User: A phenylalanine sits on a strand of this Actinomyces peptidase, where a helical minibinder is modelled to dock.

Target: MPPHLPAWRTRAERFDELVVAAADDLARHCPQVGSIQFAVEEVPPSDPAPWEHGVVLGRGFAAQPRAGLPSRIVVYRRPVASRAREDAELAGLVRRVVVEQVALVLGRGPDEIDPQA

Starting binder: QEYLETFEYIFSVLHSILRKARRSANPLRYAKEFREAVKKFRKFNKDEGLDDPDAGLSPEERAAKERVEKVISDVAKVLKAAQ

Computed backbone of the complex, before any changes:
């Protein structure tokens, strides 16, 4: 069984953990976050939707109960990582993206979701 | 545009499946997830009457629906090649 230590994780595995940590922390303050499905992709789709503007760091989809679709948030690793100069900046930026998308999908202000905002 | 958001959502799910299947040594592990996503797409189209060519989708909605159909085809090809 290979060792699973923090220093041996891939960049993608570390990024996933930052998203999970942010989501878990927000769920402690706003339980509805626990119902959101989070995903990480390397890059956004090559053809952005007509409503998308600028650099896409994340995308949120509100729940659609009639279609059986829970709330979903996708965070894009490469665009986000390219904006961070170091690991401490990366964790903060990931949290900011998660908060912004959670706010959009729940219809709330960021201050209502993240007390550190 | 309720339809546009739904098509984009379903595209996002299927695109994630495509990316995972392409990287996997065993793409067939995603077959159930793929079938479930396709079922949701087909059910949505049926319930909303969007299988009718005269459904009156906007150009943006039609393009989004076509993107979903394209990614379904791409996933199916990856899974078929792995059988």
């Amino acid at each position: 069984m290979p060792p699973h230590l923090p220093a041996w994780r891939t960049r993608a595995e570390r990024f996933d953990e930052l998203v999970v940590a942010a989501a878990d922390d927000l769920a402690r303050h706003c339980p509805q976050v626990g119902s959101i499905q989070f995903a990480v992709e390397e890059v956004p789709p090559s053809d952005p939707a007509p409503w998308e503007h600028g650099v896409v760091l994340g995308r949120g989809f509100a729940a659609q109960p009639r279609a059986g679709l829970p709330s979903r948030i996708v965070v894009y690793r490469r665009p986000v990582a390219s904006r961070a100069r170091e690991d401490a900046e990366l964790a903060g930026l990931v949290r900011r993206v998660v908060v912004e998308q959670v706010a959009l999908v729940l219809g709330r202000g960021p201050d209502e979701i993240d007390p550190q905002a | 545009q309720e339809y546009l958001e739904t098509f984009e959502y379903i595209f996002s799910v299927l695109h994630s499946i495509l990316r995972k299947a392409r990287r996997s040594a065993n793409p067939l592990r995603y077959a159930k997830e793929f079938r479930e996503a396709v079922k949701k797409f087909r059910k949505f189209n049926k319930d909303e009457g969007l299988d009718d060519p005269d459904a009156g989708l906007s150009p943006e909605e039609r393009a989004a629906k076509e993107r979903v159909e394209k990614v379904i085809s791409d996933v199916a090809k990856v899974l078929k090649a792995a059988q």

How are mutations in the binder judged?

Expert: Each candidate is compared with the current lead, initially the starting binder. All structures and binding outcomes are computed, and none is measured.

User: Binder T6, on helix 1, touches and hydrogen-bonds to target Q64. Would T to Q at position 6 make the binder better?

Expert: Probably not; it looks far worse. No reliable docking emerges, perhaps because glutamine is too long for that close contact.

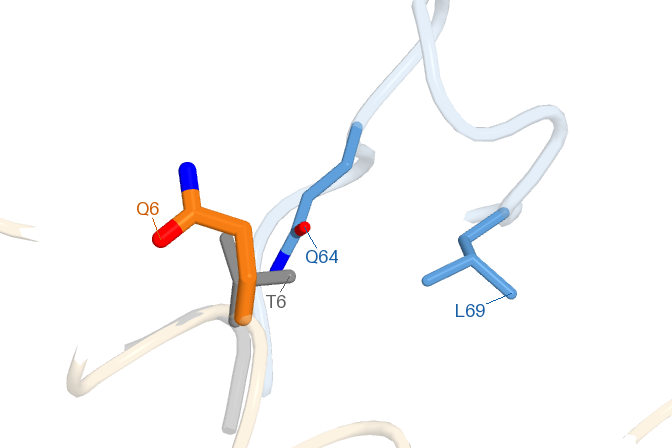
T to Q at position 6 near target Q64 and L69, with the old side chain gray, the new orange and the target blue. In every panel, a dashed line is a polar contact in that particular model; the text counts only contacts that most of the models share.

User: Binder Y9 lies against target F61, L69, P70 and R72, hydrogen-bonding to P70's backbone. Binder S12 touches F61 and hydrogen-bonds to R72, which binder V13 also touches. Might Y to M at position 9, S to D at 12 and V to W at 13 weaken binding?

Expert: Yes, predicted binding is far weaker, with no dependable placement. The three effects cannot be separated.

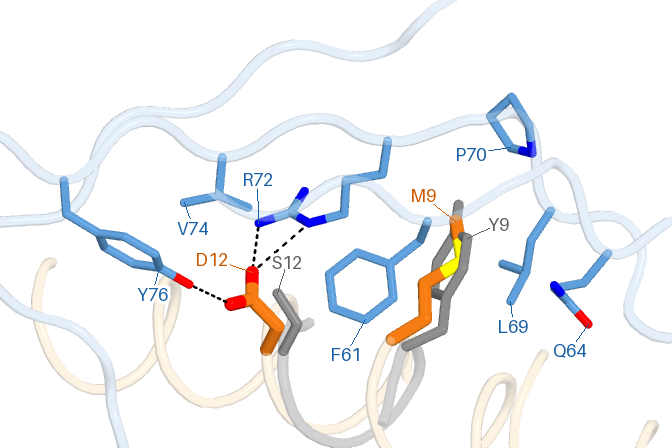
Y to M at position 9 and S to D at 12, near target F61 and R72.

User: Binder E8 grazes target W51 and F61. After E to T at position 8, how well does it bind?

Expert: About as well, by prediction. Threonine rests on F61 without evident benefit.

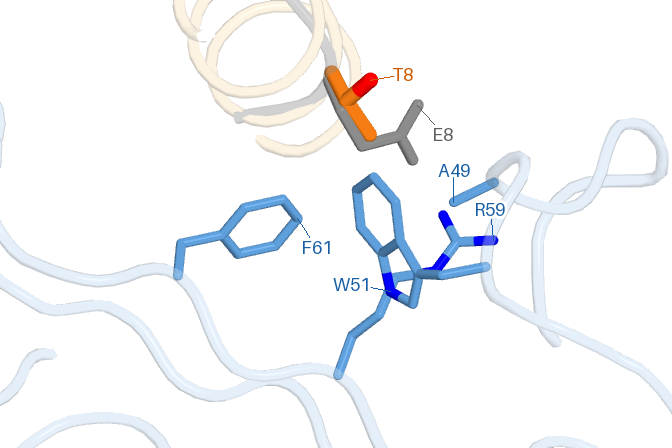
E to T at position 8, near target W51 and F61.

User: Binder E5 brushes target Q64, while Y9 and S12 meet target F61 and R72. Verdict on E to S at position 5, Y to E at 9 and S to D at 12?

Expert: Predicted to be very detrimental, leaving the docking uncertain. Acids may be costly to bury against F61.

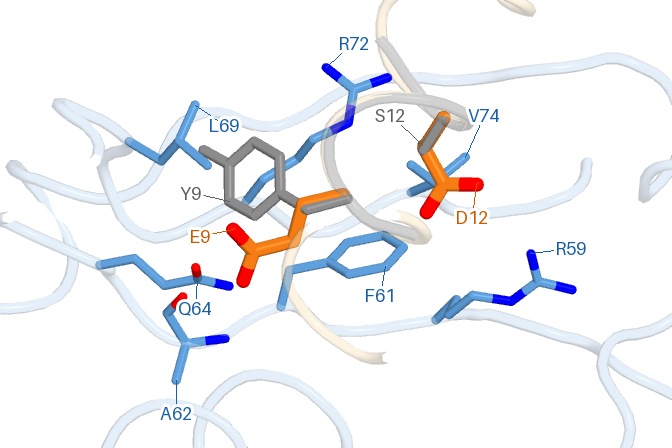
Y to E at position 9 and S to D at 12, overlaid on the earlier pose near target F61 and R72.

User: Does Y to K at position 9 alone, replacing the ring against target F61 and L69, strengthen or weaken the complex?

Expert: It greatly weakens the predicted complex, and no clear pose remains. This largely nonpolar patch probably tolerates charge poorly.

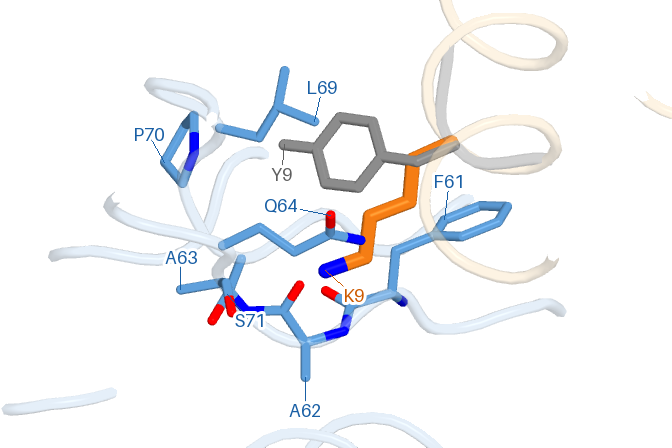
Y to K at position 9, overlaid on the earlier pose near target F61 and L69.

User: Binder I10 only just reaches target L69. Would I to F at position 10 make the binder better?

Expert: Probably, yes. The modelled ring lies against target A67 and L69, apparently covering more nonpolar surface. This becomes the current lead.

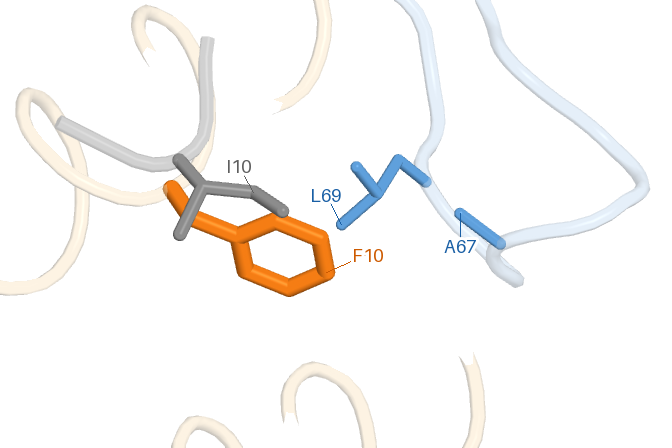
I to F at position 10, near target A67 and L69.

User: Binder S16 hydrogen-bonds to target E41. I wonder whether S to R at position 16 weakens binding.

Expert: Yes, it is predicted weaker. Arginine touches target A39 and forms a salt bridge with E41, but repulsion from nearby target R72 may outweigh that.

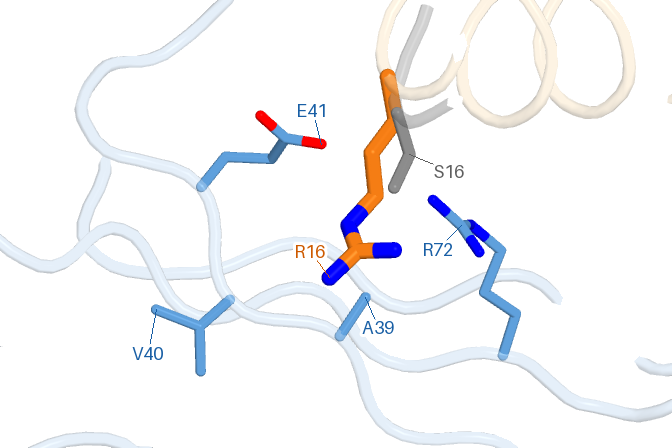
S to R at position 16, near target A39, E41 and R72.

User: Binder E8 grazes target F61, F10 covers target A67 and L69, and E48 pairs with target R66. After E to D at position 8, F to Y at 10 and E to I at 48, how is binding?

Expert: Expected to be about the same. Binder D8 touches F61 and pairs with target R59, and Y10 keeps L69, but contacts with A67 and R66 go. Gains and losses may cancel.

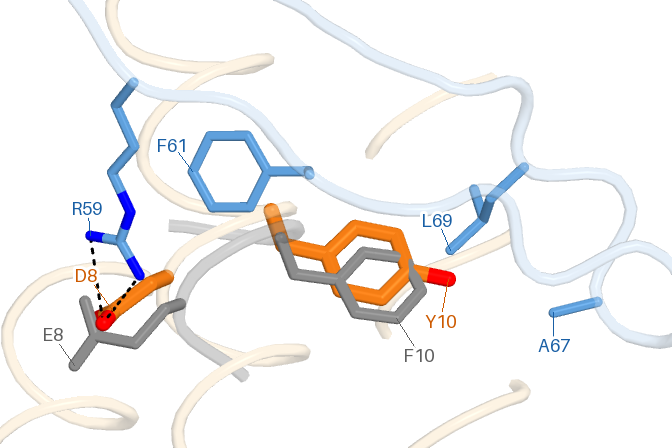
F to Y at position 10 and E to D at 8, near target R59 and L69.

User: Binder Y9 and F10 share target L69, while H15 has no steady partner. Verdict on Y to R at position 9, F to M at 10 and H to F at 15?

Expert: Strongly detrimental in the prediction, with no settled docking. Charge at position 9 is a plausible cause, as with lysine.

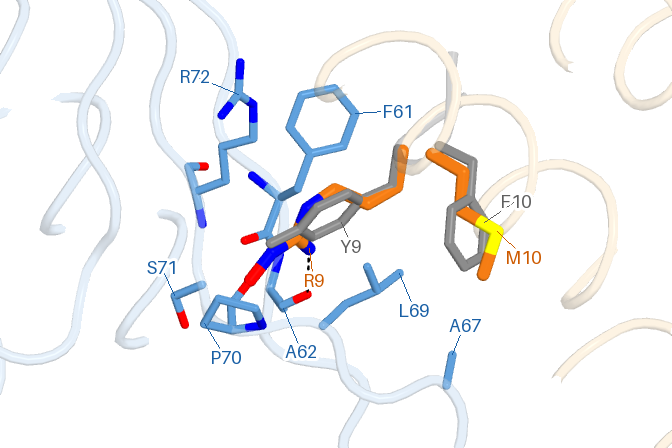
Y to R at position 9 and F to M at 10, near target F61 and L69.

User: Binder R19 forms a salt bridge with target E41. Does R to K at position 19 strengthen or weaken the complex?

Expert: Neither, as modelled. Lysine makes no lasting contact, while binder S16 gains a hydrogen bond to target R72. The bridge seems dispensable.

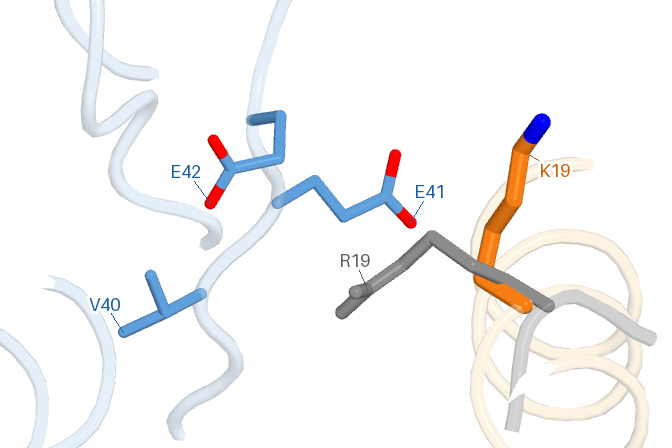
R to K at position 19, near target E41 and E42.

User: Binder K40 hydrogen-bonds to the backbone of target G68, beside the patch under Y9 and F10. Would Y to F at position 9, F to G at 10 and K to A at 40 help?

Expert: Probably not; it looks far worse, without a trustworthy pose. Losing a ring and two hydrogen-bonding groups could contribute, and glycine may loosen the helix.

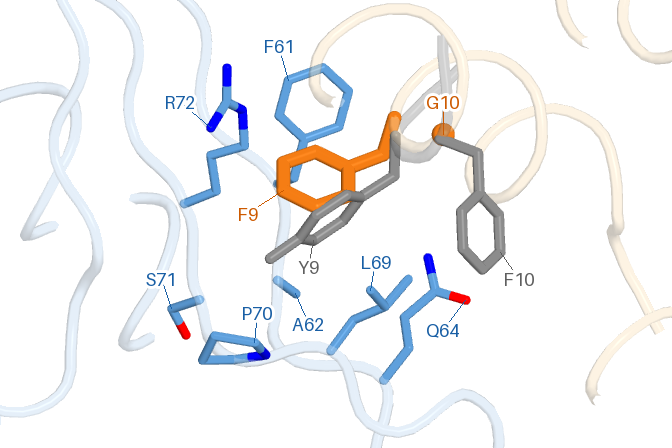
Y to F at position 9 and F to G at 10, overlaid on the earlier pose near target L69 and P70.

User: Binder E5 rests on target W51, E8 skims target F61, and H15 lacks a stable contact. Might E to Q at position 5, E to A at 8 and H to F at 15 weaken binding?

Expert: Yes, computed binding is weaker. Binder F10 and F44 lose target A67, but the mutated positions' own contacts hardly change and do not explain why.

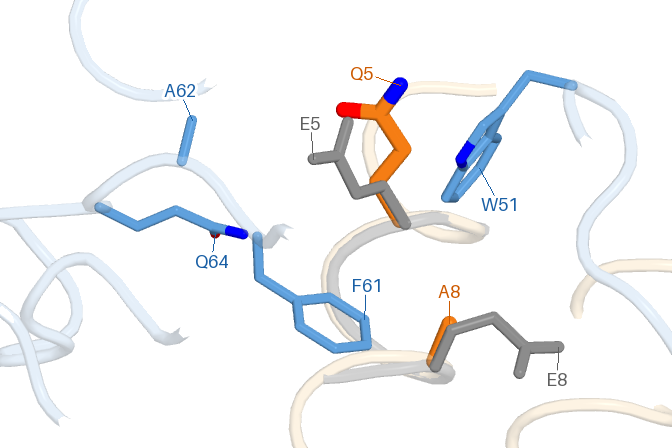
E to Q at position 5 and E to A at 8, near target W51 and F61.

User: After E to V at position 8, where glutamate skims target F61, how well does it bind?

Expert: About as well as before, by prediction. Valine leans on F61, apparently adding little.

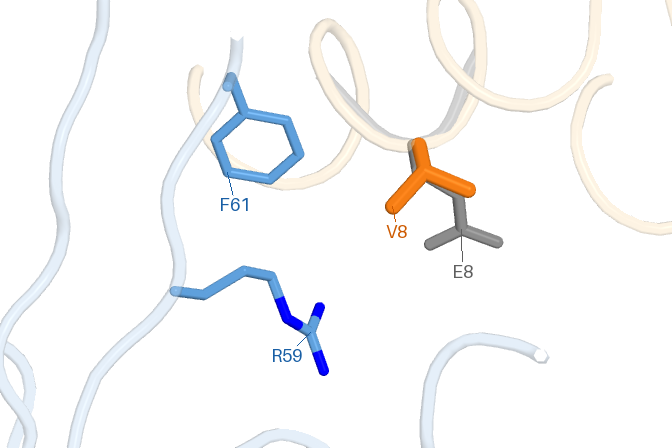
E to V at position 8, near target R59 and F61.

User: Binder Y9 and V13 touch target R72, and F44 touches target A67. Verdict on Y to Q at position 9, V to Y at 13 and F to S at 44?

Expert: Predicted to be highly detrimental. The binder docks differently, with Q9 hydrogen-bonding to target W51 and touching target E52. Lost nonpolar contacts may release the original pose.

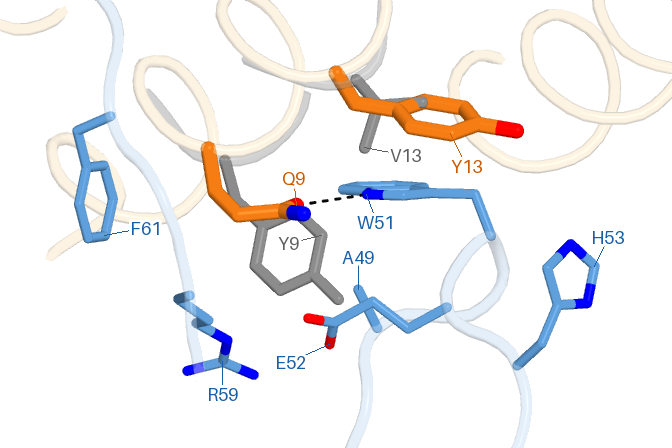
Y to Q at position 9 and V to Y at 13 near target W51 and E52, with the old binder overlaid on the new pose.

User: Binder S12 touches target F61 and hydrogen-bonds to target R72. Does S to M at position 12 strengthen or weaken the complex?

Expert: Neither, in the prediction. Methionine lies against target P45 and F61, perhaps offsetting the R72 contacts that positions 12 and 13 lose.

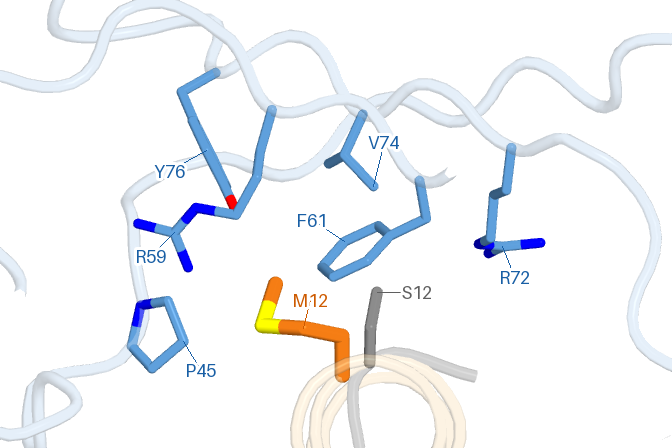
S to M at position 12, near target P45, F61 and R72.

User: Binder Y9, F10 and S12 together cover target F61, L69 and R72. Would Y to F at position 9, F to Q at 10 and S to W at 12 be better?

Expert: Probably not; it looks far worse, and no convincing complex forms. Glutamine may suit L69 poorly, or tryptophan may crowd the interface.

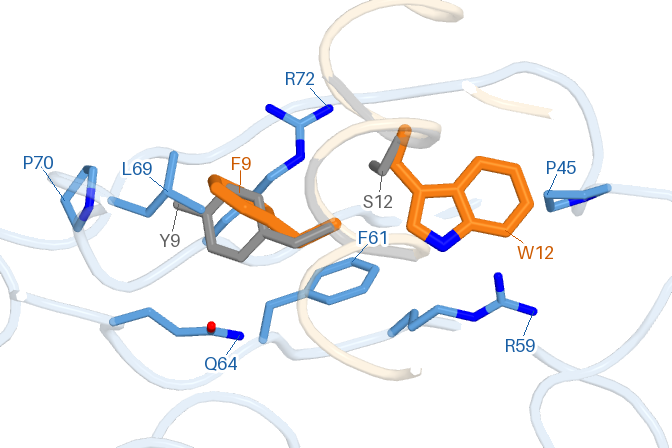
Y to F at position 9 and S to W at 12, overlaid on the earlier pose near target F61 and R72.

User: Binder A37, on helix 2, has no regular target contact. I wonder whether A to I at position 37 weakens binding.

Expert: It is predicted stronger, in fact, and joins F10 in the current lead. Isoleucine only brushes target L69, so contacts explain little; it may brace the binder's helices.

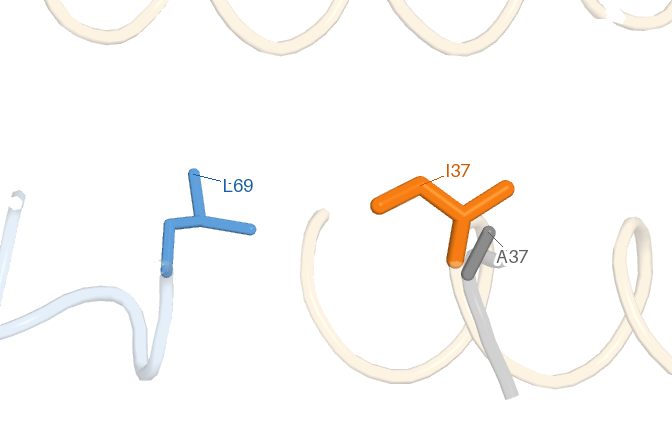
A to I at position 37, near target L69.

User: Binder E8 still grazes target F61. After E to D at position 8 alone, how is binding?

Expert: Expected to be about the same, so the current lead stays. Aspartate touches target W51 and F61 and pairs with target R59, but water may screen that attraction.

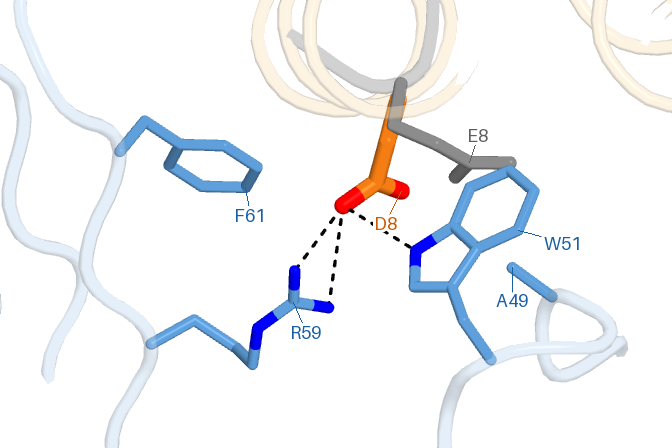
E to D at position 8, near target W51, R59 and F61.

User: Binder E2 skims target R66, Y9 meets target F61, L69, P70 and R72, and R19 bonds to target E41 and V43's backbone. Verdict on E to K at position 2, Y to L at 9 and R to N at 19?

Expert: Predicted beneficial, and all three enter the current lead. Binder L9 nestles against target F61, Q64, L69 and R72, and N19 hydrogen-bonds to target E41, though K2 approaches the like-charged target R66. Binder E5 and S16 gain hydrogen bonds to target Q64 and R72, respectively. Leucine may fit the patch well, but no single mutation can take the credit.

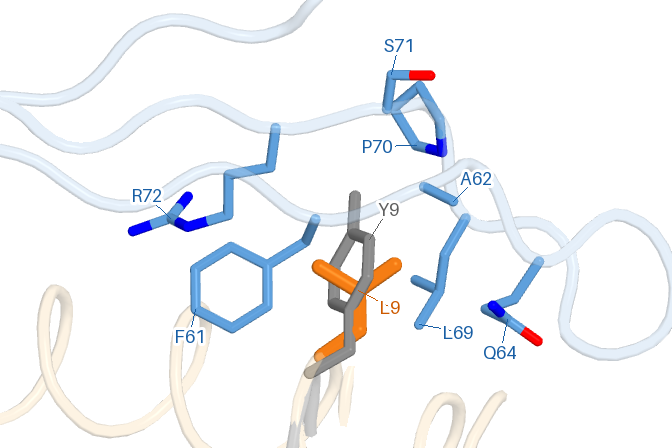
Y to L at position 9, near target F61, Q64, L69 and R72.

User: Which candidate is best overall?

Expert: That one, predicted to be far better than the start, with K2, L9, F10, N19 and I37: QKYLETFELFFSVLHSILNKARRSANPLRYAKEFREIVKKFRKFNKDEGLDDPDAGLSPEERAAKERVEKVISDVAKVLKAAQ

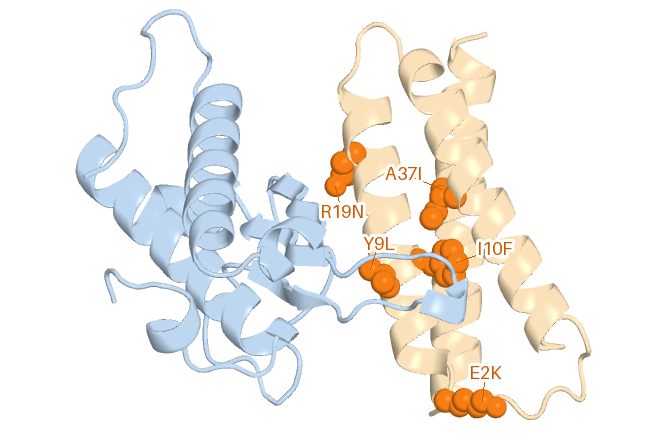
The final complex, target pale blue and binder pale orange, with side chains that differ from the start as orange spheres.

User: What does this target want from a binder?

Expert: The predictions favor a nonpolar center on helix 1: leucine at position 9 against target F61 and L69, and phenylalanine at 10 over target A67 and L69. Small polar residues flank it, with T6 bonding to target Q64, S12 to target R72, and S16 to target E41 and R72. Helix 2 adds isoleucine at 37, K40 to the backbone of target G68, F44 on target A67, and E48 paired with target R66.

Position 8 tolerates several side chains without gain, as 12 does methionine and 19 lysine. The predictions disfavor charge at 9, glutamine at 6 and arginine at 16. Glycine or glutamine at 10 and aspartate or tryptophan at 12 are also suspect, although they appear only alongside other mutations.